# Minibinder design review: a Streptomyces helicase associated domain-containing protein

The target is a helicase associated domain-containing protein from Streptomyces.

Target sequence: MEALSDVDPGWCPEWEISWQRCCRLARAHVKAGGALPVRAGEVIVQGEDLAVWVAAQRAGWDRLMPAQQYLLQTIGIEPAAESEAVRPVRRSQDELWERNMAAARQFHTREGHLRVPRKHVEELAGEDGERSTAVRLGGWLDNTRRRADKFAAERRAELDELGMRW

Starting minibinder: GEEYEPMTPEEEEFFLMEFVESALKADPTVQSVYDTMSPGQRAQFKAHMRIPFRREEAELRAADEAAQ

Predicted starting complex, target first:
């Protein structure tokens, strides 16, 4: 009797194990009559903060498989409506951005364009006594181009000034 | 066209954070929940977001290979 009820209809070998586990925890919580939390820390089940996980599912909705979207909707998780949000302030990635931009500017000054081969590494000179820094400029520009819609207009404009082709 | 170059861990973290920031900008409800998170909970959120991020990476890689 109990073994038949243990089959998880949401199980799929192609999905991440962590996703399947968290989905099972969230479904069990709702089945027990609990509301999906809207504040981090409100509901923690087996070490998983359900509000954190649910927020991530909404944030990454467009990259879920249709079966995953369906399962989430059955427990009340819906995609976000598009809206204009208050612009977030950037923080932890400024150093990486500035290093890659320095490499891009150096390449452009030397070559007159920003058509950088995908495997190109640009060497940035260090200050007096410092080691040079190797920057994987080609790959970084390639990845940035593919993800153009993720970047703020200000960052795209910096690359546009160097002749970036999106 | 050269072959697709896999990201280093440092590069992955950079692009993952841009992916996260873009998603927060697009959804005030998610942004509101994110604002209630501690640094540790934000690390968990980022770990959860790595799954859709890597799925997007796979789609972008496939599109790049098809275009070559």
């Amino acid at each position: 009797m109990e073994a038949l009820s243990d089959v998880d209809p949401g199980w799929c070998p192609e999905w991440e194990i962590s996703w399947q586990r968290c989905c099972r925890l969230a479904r069990a919580h709702v089945k027990a009559g609990g509301a999906l939390p809207v504040r981090a820390g409100e509901v923690i089940v087996q070490g998983e903060d359900l509000a954190v996980w649910v927020a991530a599912q909404r944030a990454g909705w467009d990259r879920l498989m249709p079966a995953q979207q369906y399962l989430l909707q059955t427990i009340g998780i819906e995609p976000a409506a598009e809206s204009e949000a208050v612009r977030p302030v950037r923080r932890s990635q400024d150093e990486l951005w500035e290093r890659n931009m320095a490499a891009a500017r150096q390449f452009h000054t030397r070559e007159g364009h920003l058509r950088v081969p995908r495997k190109h590494v640009e060497e940035l000179a260090g200050e007096d006594g410092e080691r040079s820094t190797a920057v994987r400029l080609g790959g970084w520009l390639d990845n940035t181009r593919r993800r153009a819609d993720k970047f703020a207009a200000e960052r795209r404009a910096e690359l546009d000034e160097l002749g970036m082709r999106w | 066209g050269e072959e697709y170059e896999p990201m280093t861990p440092e590069e992955e973290e950079f692009f993952l954070m841009e992916f996260v920031e873009s998603a927060l900008k697009a959804d005030p409800t998610v942004q509101s929940v994110y604002d209630t998170m501690s640094p540790g909970q934000r690390a968990q959120f980022k770990a959860h977001m790595r799954i859709p991020f890597r799925r997007e990476e796979a789609e972008l890689r496939a599109a790049d290979e098809a275009a070559q």

All structures and outcomes here come from computational predictions of the interface, not from measurements.

## 1. Q41N

In the starting baseline, binder Q41 on helix 3 hydrogen-bonds to target D49 and rests against V52. In silico, Q41N leaves affinity on par with the baseline and is not kept. The shorter amide retains only the V52 contact, suggesting that the hydrogen bond is dispensable.

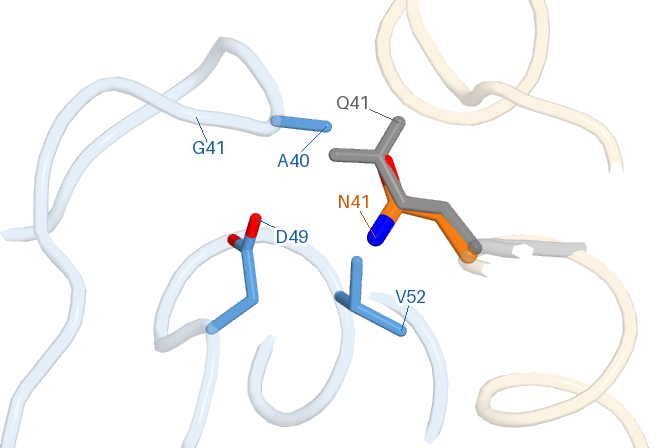
Q41N near target D49 and V52, with the old side chain gray, the new one orange and target residues blue. Here and below, any dashes link polar atoms that lie close in one sampled model; the discussion ignores those that don't recur across predictions.

## 2. E5N

E5, in the binder's opening loop, lies against target R118 and K119 and salt-bridges to R136. The predicted effect of E5N on binding is negative, so E5 stays. The candidate cannot be placed reliably, perhaps because a neutral amide suits this basic patch less well.

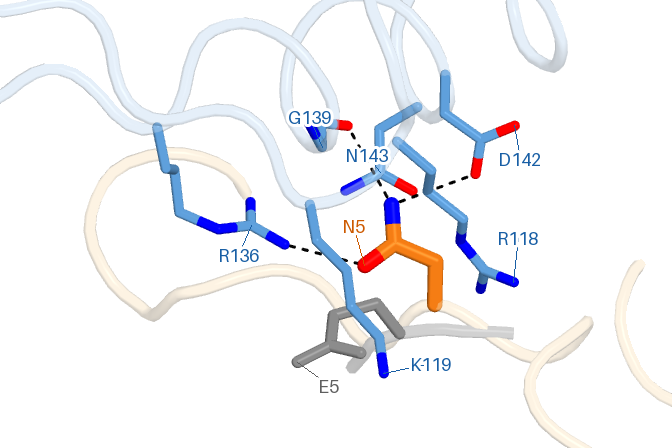
E5N beside target R118, K119 and R136.

## 3. F15L+M17H+R55E

On binder helix 1, F15 nestles among target W140, N143, T144, R147 and F151, while M17 meets Q93. Binder R55, on helix 3, hydrogen-bonds to target Q68 and the R63 backbone. F15L+M17H+R55E makes the binder bind better in the model and becomes the baseline.

L15 and H17 have no lasting partners, and E55 only grazes target R63. Binder D27 and T29 engage target R58, while several contacts near the binder's N-terminus disappear. Reversing the charge beside R63 may help, but no swap is isolated.

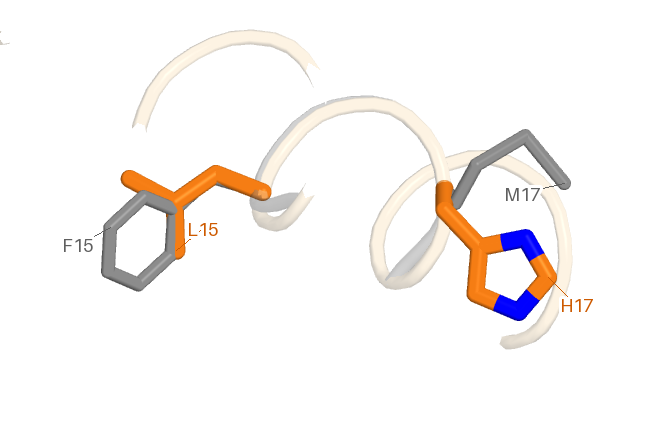
F15L+M17H, with the old binder overlaid on the new pose and no target residue near enough to draw.

## 4. A67S

Binder A67, at the end of helix 3, brushes target R146. Against the baseline, the computed binding outcome for A67S is a wash, and alanine stays. Serine finds no stable contact, so this position is probably peripheral.

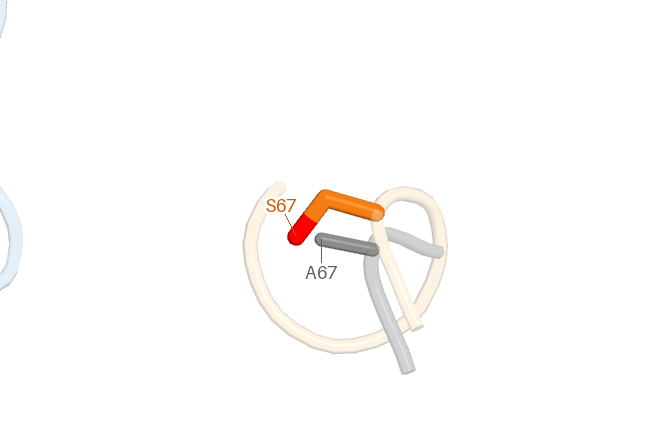
A67S, with the old binder overlaid on the new pose and no target residue in range.

## 5. Y4W+S32A

Neither Y4, in the binder's opening loop, nor S32, on helix 2, touches the target consistently. All told, the Y4W+S32A candidate is predicted to bind more strongly, and both swaps carry forward.

W4 lies against target R118 and R146, while A32 remains unengaged and binder D64 loses its salt bridge to R146. A broad indole ring suits arginine and may explain the gain, though alanine could also stabilize its helix.

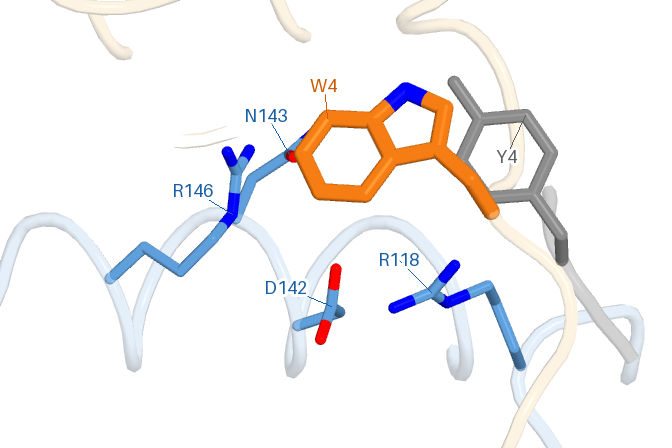
Y4W near target R118 and R146, with the old binder overlaid on the new pose.

## 6. P52D+F53A+E57N

Along binder helix 3, P52 sits against target G60 and R63, F53 meets R147, and E57 salt-bridges to R146 and R147. In silico, affinity falls far below the baseline with P52D+F53A+E57N, which is dropped. No reliable pose emerges. Lost nonpolar packing and lost charge pairing are both plausible causes.

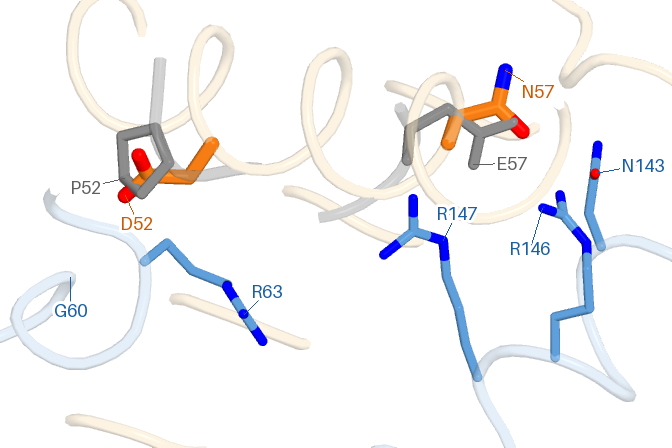
P52D+E57N overlaid on the earlier pose, near target G60, R63, R146 and R147.

## 7. L15F

Binder L15 now contacts target N143 and R147, and this swap restores the original phenylalanine. The modelled effect of L15F on binding is strongly negative, so leucine stays.

The ring regains target W140, T144 and F151, but salt bridges from binder E56 to target R147 and from binder E57 to target R146 vanish. That trade may be costly, although the contacts do not explain so large a drop.

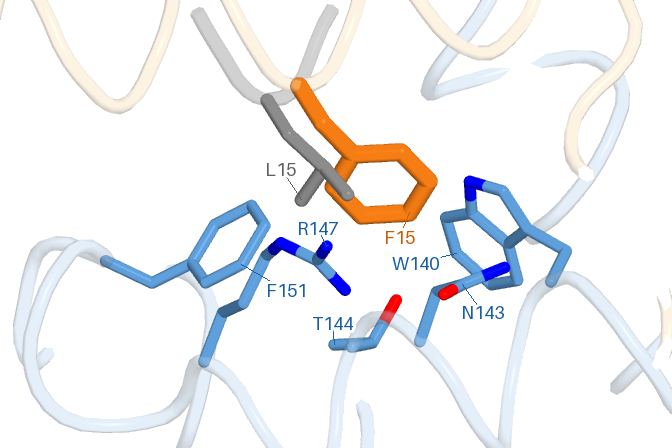
L15F among target W140, N143, T144, R147 and F151.

## 8. P6K+E11V+D27S

Binder loop residue P6 has no regular partner, and E11 on helix 1 skims target R136, G139, W140 and N143. Binder D27, in the loop before helix 2, salt-bridges to target R58 and touches A80. With P6K+E11V+D27S, the binder is expected to bind no differently, and the baseline stands.

The pose shifts, leaving K6 and V11 unengaged while S27 hydrogen-bonds to target E84. That bond may offset the missing salt bridge.

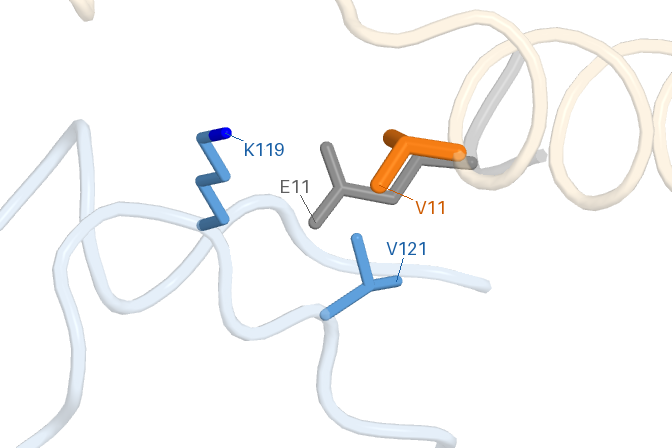
E11V near target K119 and V121, with the old binder overlaid on the new pose.

## 9. E11R

This swap reverses the charge of binder E11, which lightly touches the patch around target R136. The predicted binding outcome for E11R is a gain, making it the new baseline.

R11 itself holds no steady contact. The binder shifts, bringing its E59 against target R90 and giving up contacts with target R136, R146 and R147. The benefit may come from this repositioning.

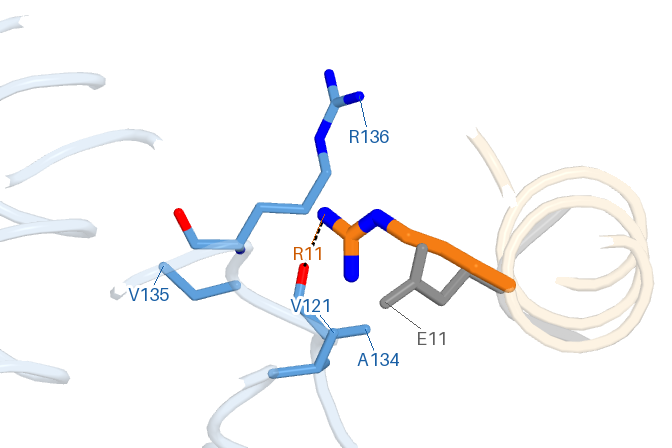
E11R near target V121, A134 and R136, with the old binder overlaid on the new pose.

## 10. E18I+D64N

Binder E18 on helix 1 and D64 on helix 3 now lack stable partners. All told, the E18I+D64N candidate binds more weakly in the model and is set aside.

I18 meets target V121, and N64 hydrogen-bonds to target W140. These contacts may draw the binder into a poorer position, in which its E59 leaves target R90.

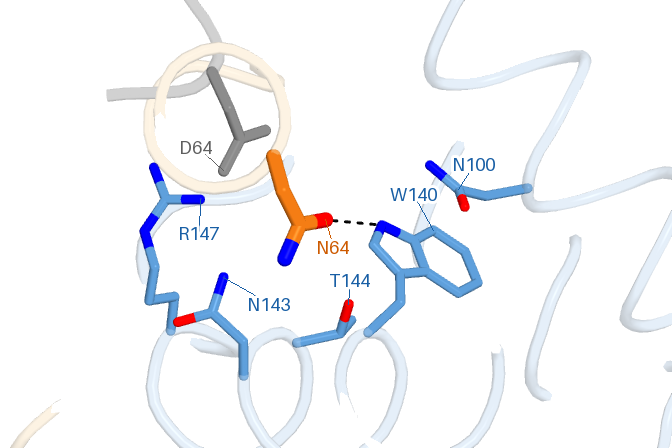
D64N near target W140, N143 and R147.

## 11. E18Y+Q41S+E57L

Binder Q41 touches target A40 and V52 and hydrogen-bonds to D49, whereas binder E18 and E57 are unengaged. Computed affinity declines with E18Y+Q41S+E57L, so the baseline holds.

In a shifted pose, Y18 reaches target R91, L57 stays free, and S41 only grazes the glutamine's former partners. Serine may be too short here, but the other swaps could also be responsible.

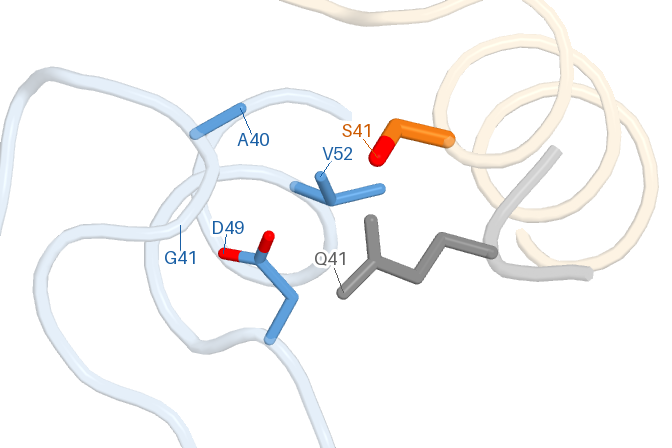
Q41S beside target A40, D49 and V52.

## 12. L15F

Phenylalanine returns in a baseline carrying R11, where binder L15 has no persistent contact. The predicted effect of L15F on binding is neutral, and leucine is retained.

The pose shifts, and F15 is likewise unengaged. Its earlier penalty therefore seems to depend on the surrounding sequence and pose.

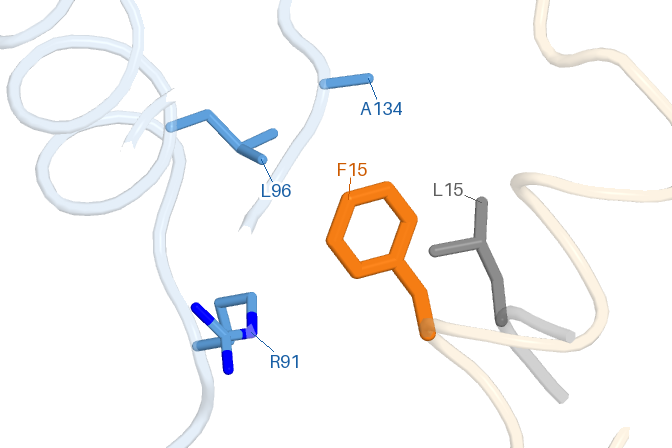
L15F with target R91, L96 and A134.

## 13. D27Y

Binder D27 pairs with target R58 and rests on A80. D27Y makes the binder bind far worse in the model and is rejected.

The binder adopts a different pose, with Y27 against target Y70, Q73 and T74. Since serine was tolerated in candidate 8, albeit with other swaps, added bulk may matter beyond the lost charge.

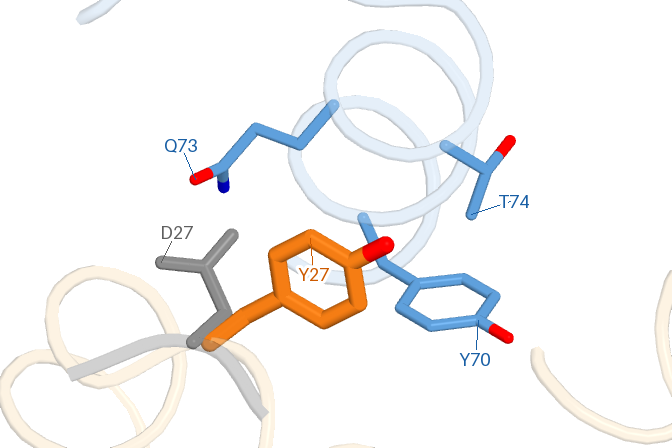
D27Y near target Y70, Q73 and T74, with the old binder overlaid on the new pose.

## 14. E2V+E18I

Neither E2, in the binder's opening loop, nor E18 has a lasting target contact. Relative to the baseline, the computed binding outcome for E2V+E18I is a loss, and both glutamates stay.

V2 brushes target D142, R145 and R146, while I18 skims target A134 and R136. The pose moves and binder E59 leaves target R90, a change these glancing contacts may not repay.

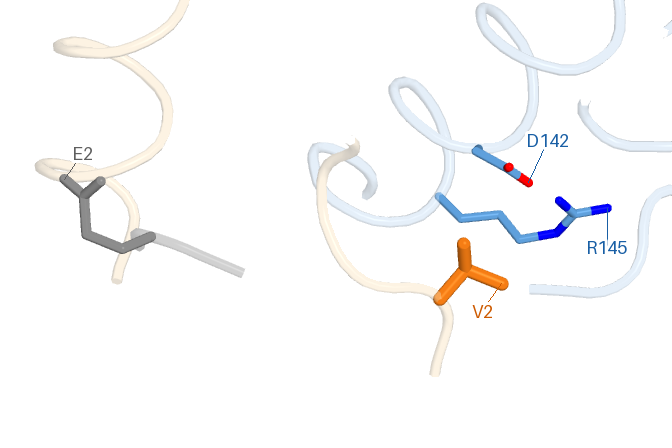
E2V near target D142 and R145, with the old binder overlaid on the new pose.

## 15. M37L+Q44E

Binder M37, in the loop after helix 2, covers target A40 and V52, while Q44 on helix 3 grazes target D49 and V52. All told, M37L+Q44E is expected to bind more weakly and is not adopted.

L37 scarcely reaches the methionine's partners. E44 meets target V52 and hydrogen-bonds to the D49 backbone, but sits near acidic target E48. The shifted binder also loses its salt bridge to target R58. Looser packing and charge repulsion could each contribute.

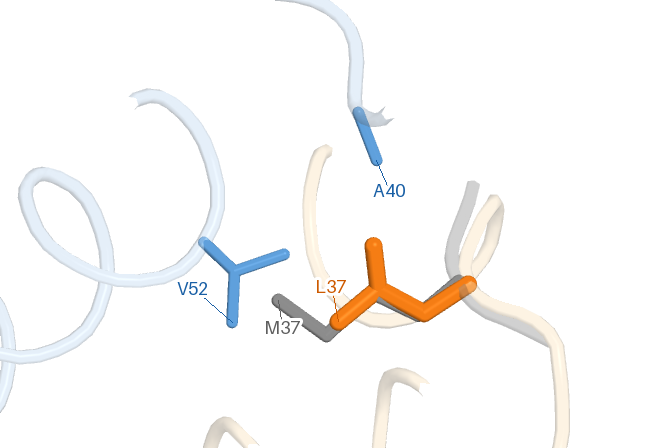
M37L near target A40 and V52, with the old binder overlaid on the new pose.

## 16. D27F+P28G

Binder D27 contacts target R58 and A80, and P28 starts helix 2 without a steady partner. In silico, affinity drops sharply with D27F+P28G, which is discarded.

No dependable pose is found. The result fits a poor tolerance for aromatic rings at position 27, although glycine may also loosen the helix.

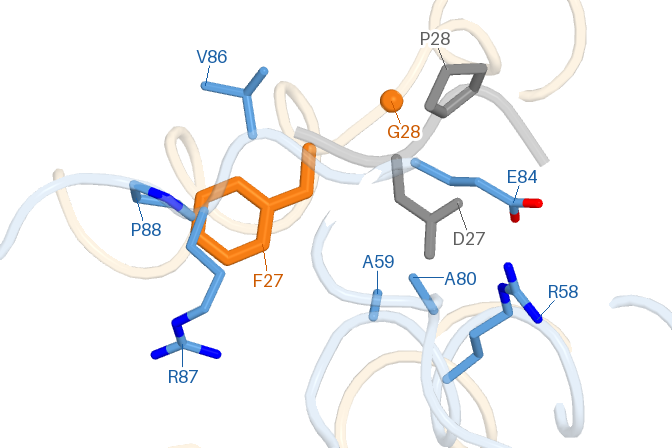
D27F+P28G overlaid on the earlier pose, near target R58, A80 and E84.

## 17. F45M

Binder F45, on helix 3, lies across target V52, A55 and A56. The predicted effect of F45M on binding is negative, so phenylalanine stays.

Methionine keeps the alanine contacts but loses V52 as the pose shifts. A flat, rigid ring probably covers this nonpolar surface better than a flexible chain.

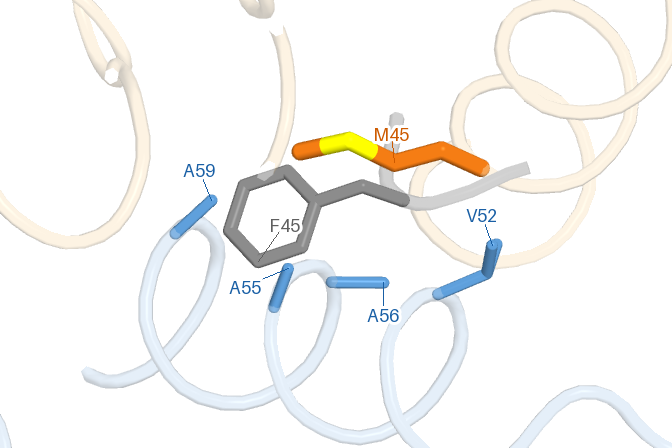
F45M against target V52, A55, A56 and A59.

## The best design and what the target wants

The best design carries Y4W+E11R+F15L+M17H+S32A+R55E. It is predicted to bind far better than the start, with a confidently modelled interface.

Final sequence: GEEWEPMTPEREEFLLHEFVESALKADPTVQAVYDTMSPGQRAQFKAHMRIPFREEEAELRAADEAAQ

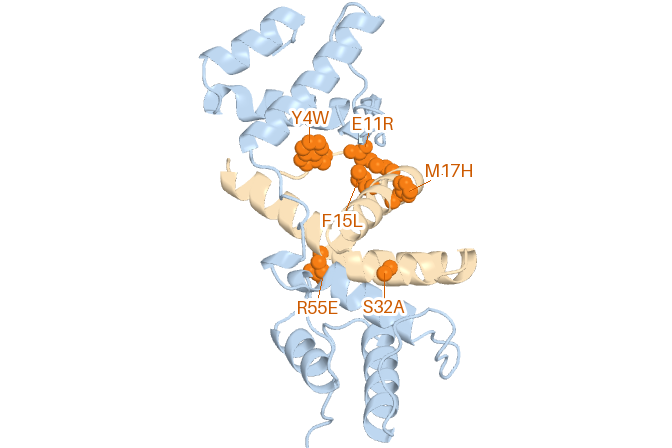
The final complex, with the target pale blue, the binder pale orange and side chains that differ from the start as orange spheres.

The predictions favor nonpolar coverage of the target helix bearing V52, A55, A56 and A59. Binder A23, V30, V33, M37, F45, H48 and M49 supply it, with the most direct evidence supporting an aromatic ring at 45. Either amide serves at binder position 41.

Around this core, the preferred pose pairs binder D27 with target R58, and binder E56 and E59 with target R63, beside binder P52 and E55. Arginine is favored over glutamate at binder position 11, even without a stable contact. Extra contacts around target W140 and R147 do not reliably improve predicted binding.

The predictions argue against aromatic residues at binder position 27 and, in the starting pose, asparagine at 5. On the weaker evidence of combined swaps, they also discourage hydrophobic replacements for binder E18, an acid near target E48, and changing binder P52, F53 and E57 together.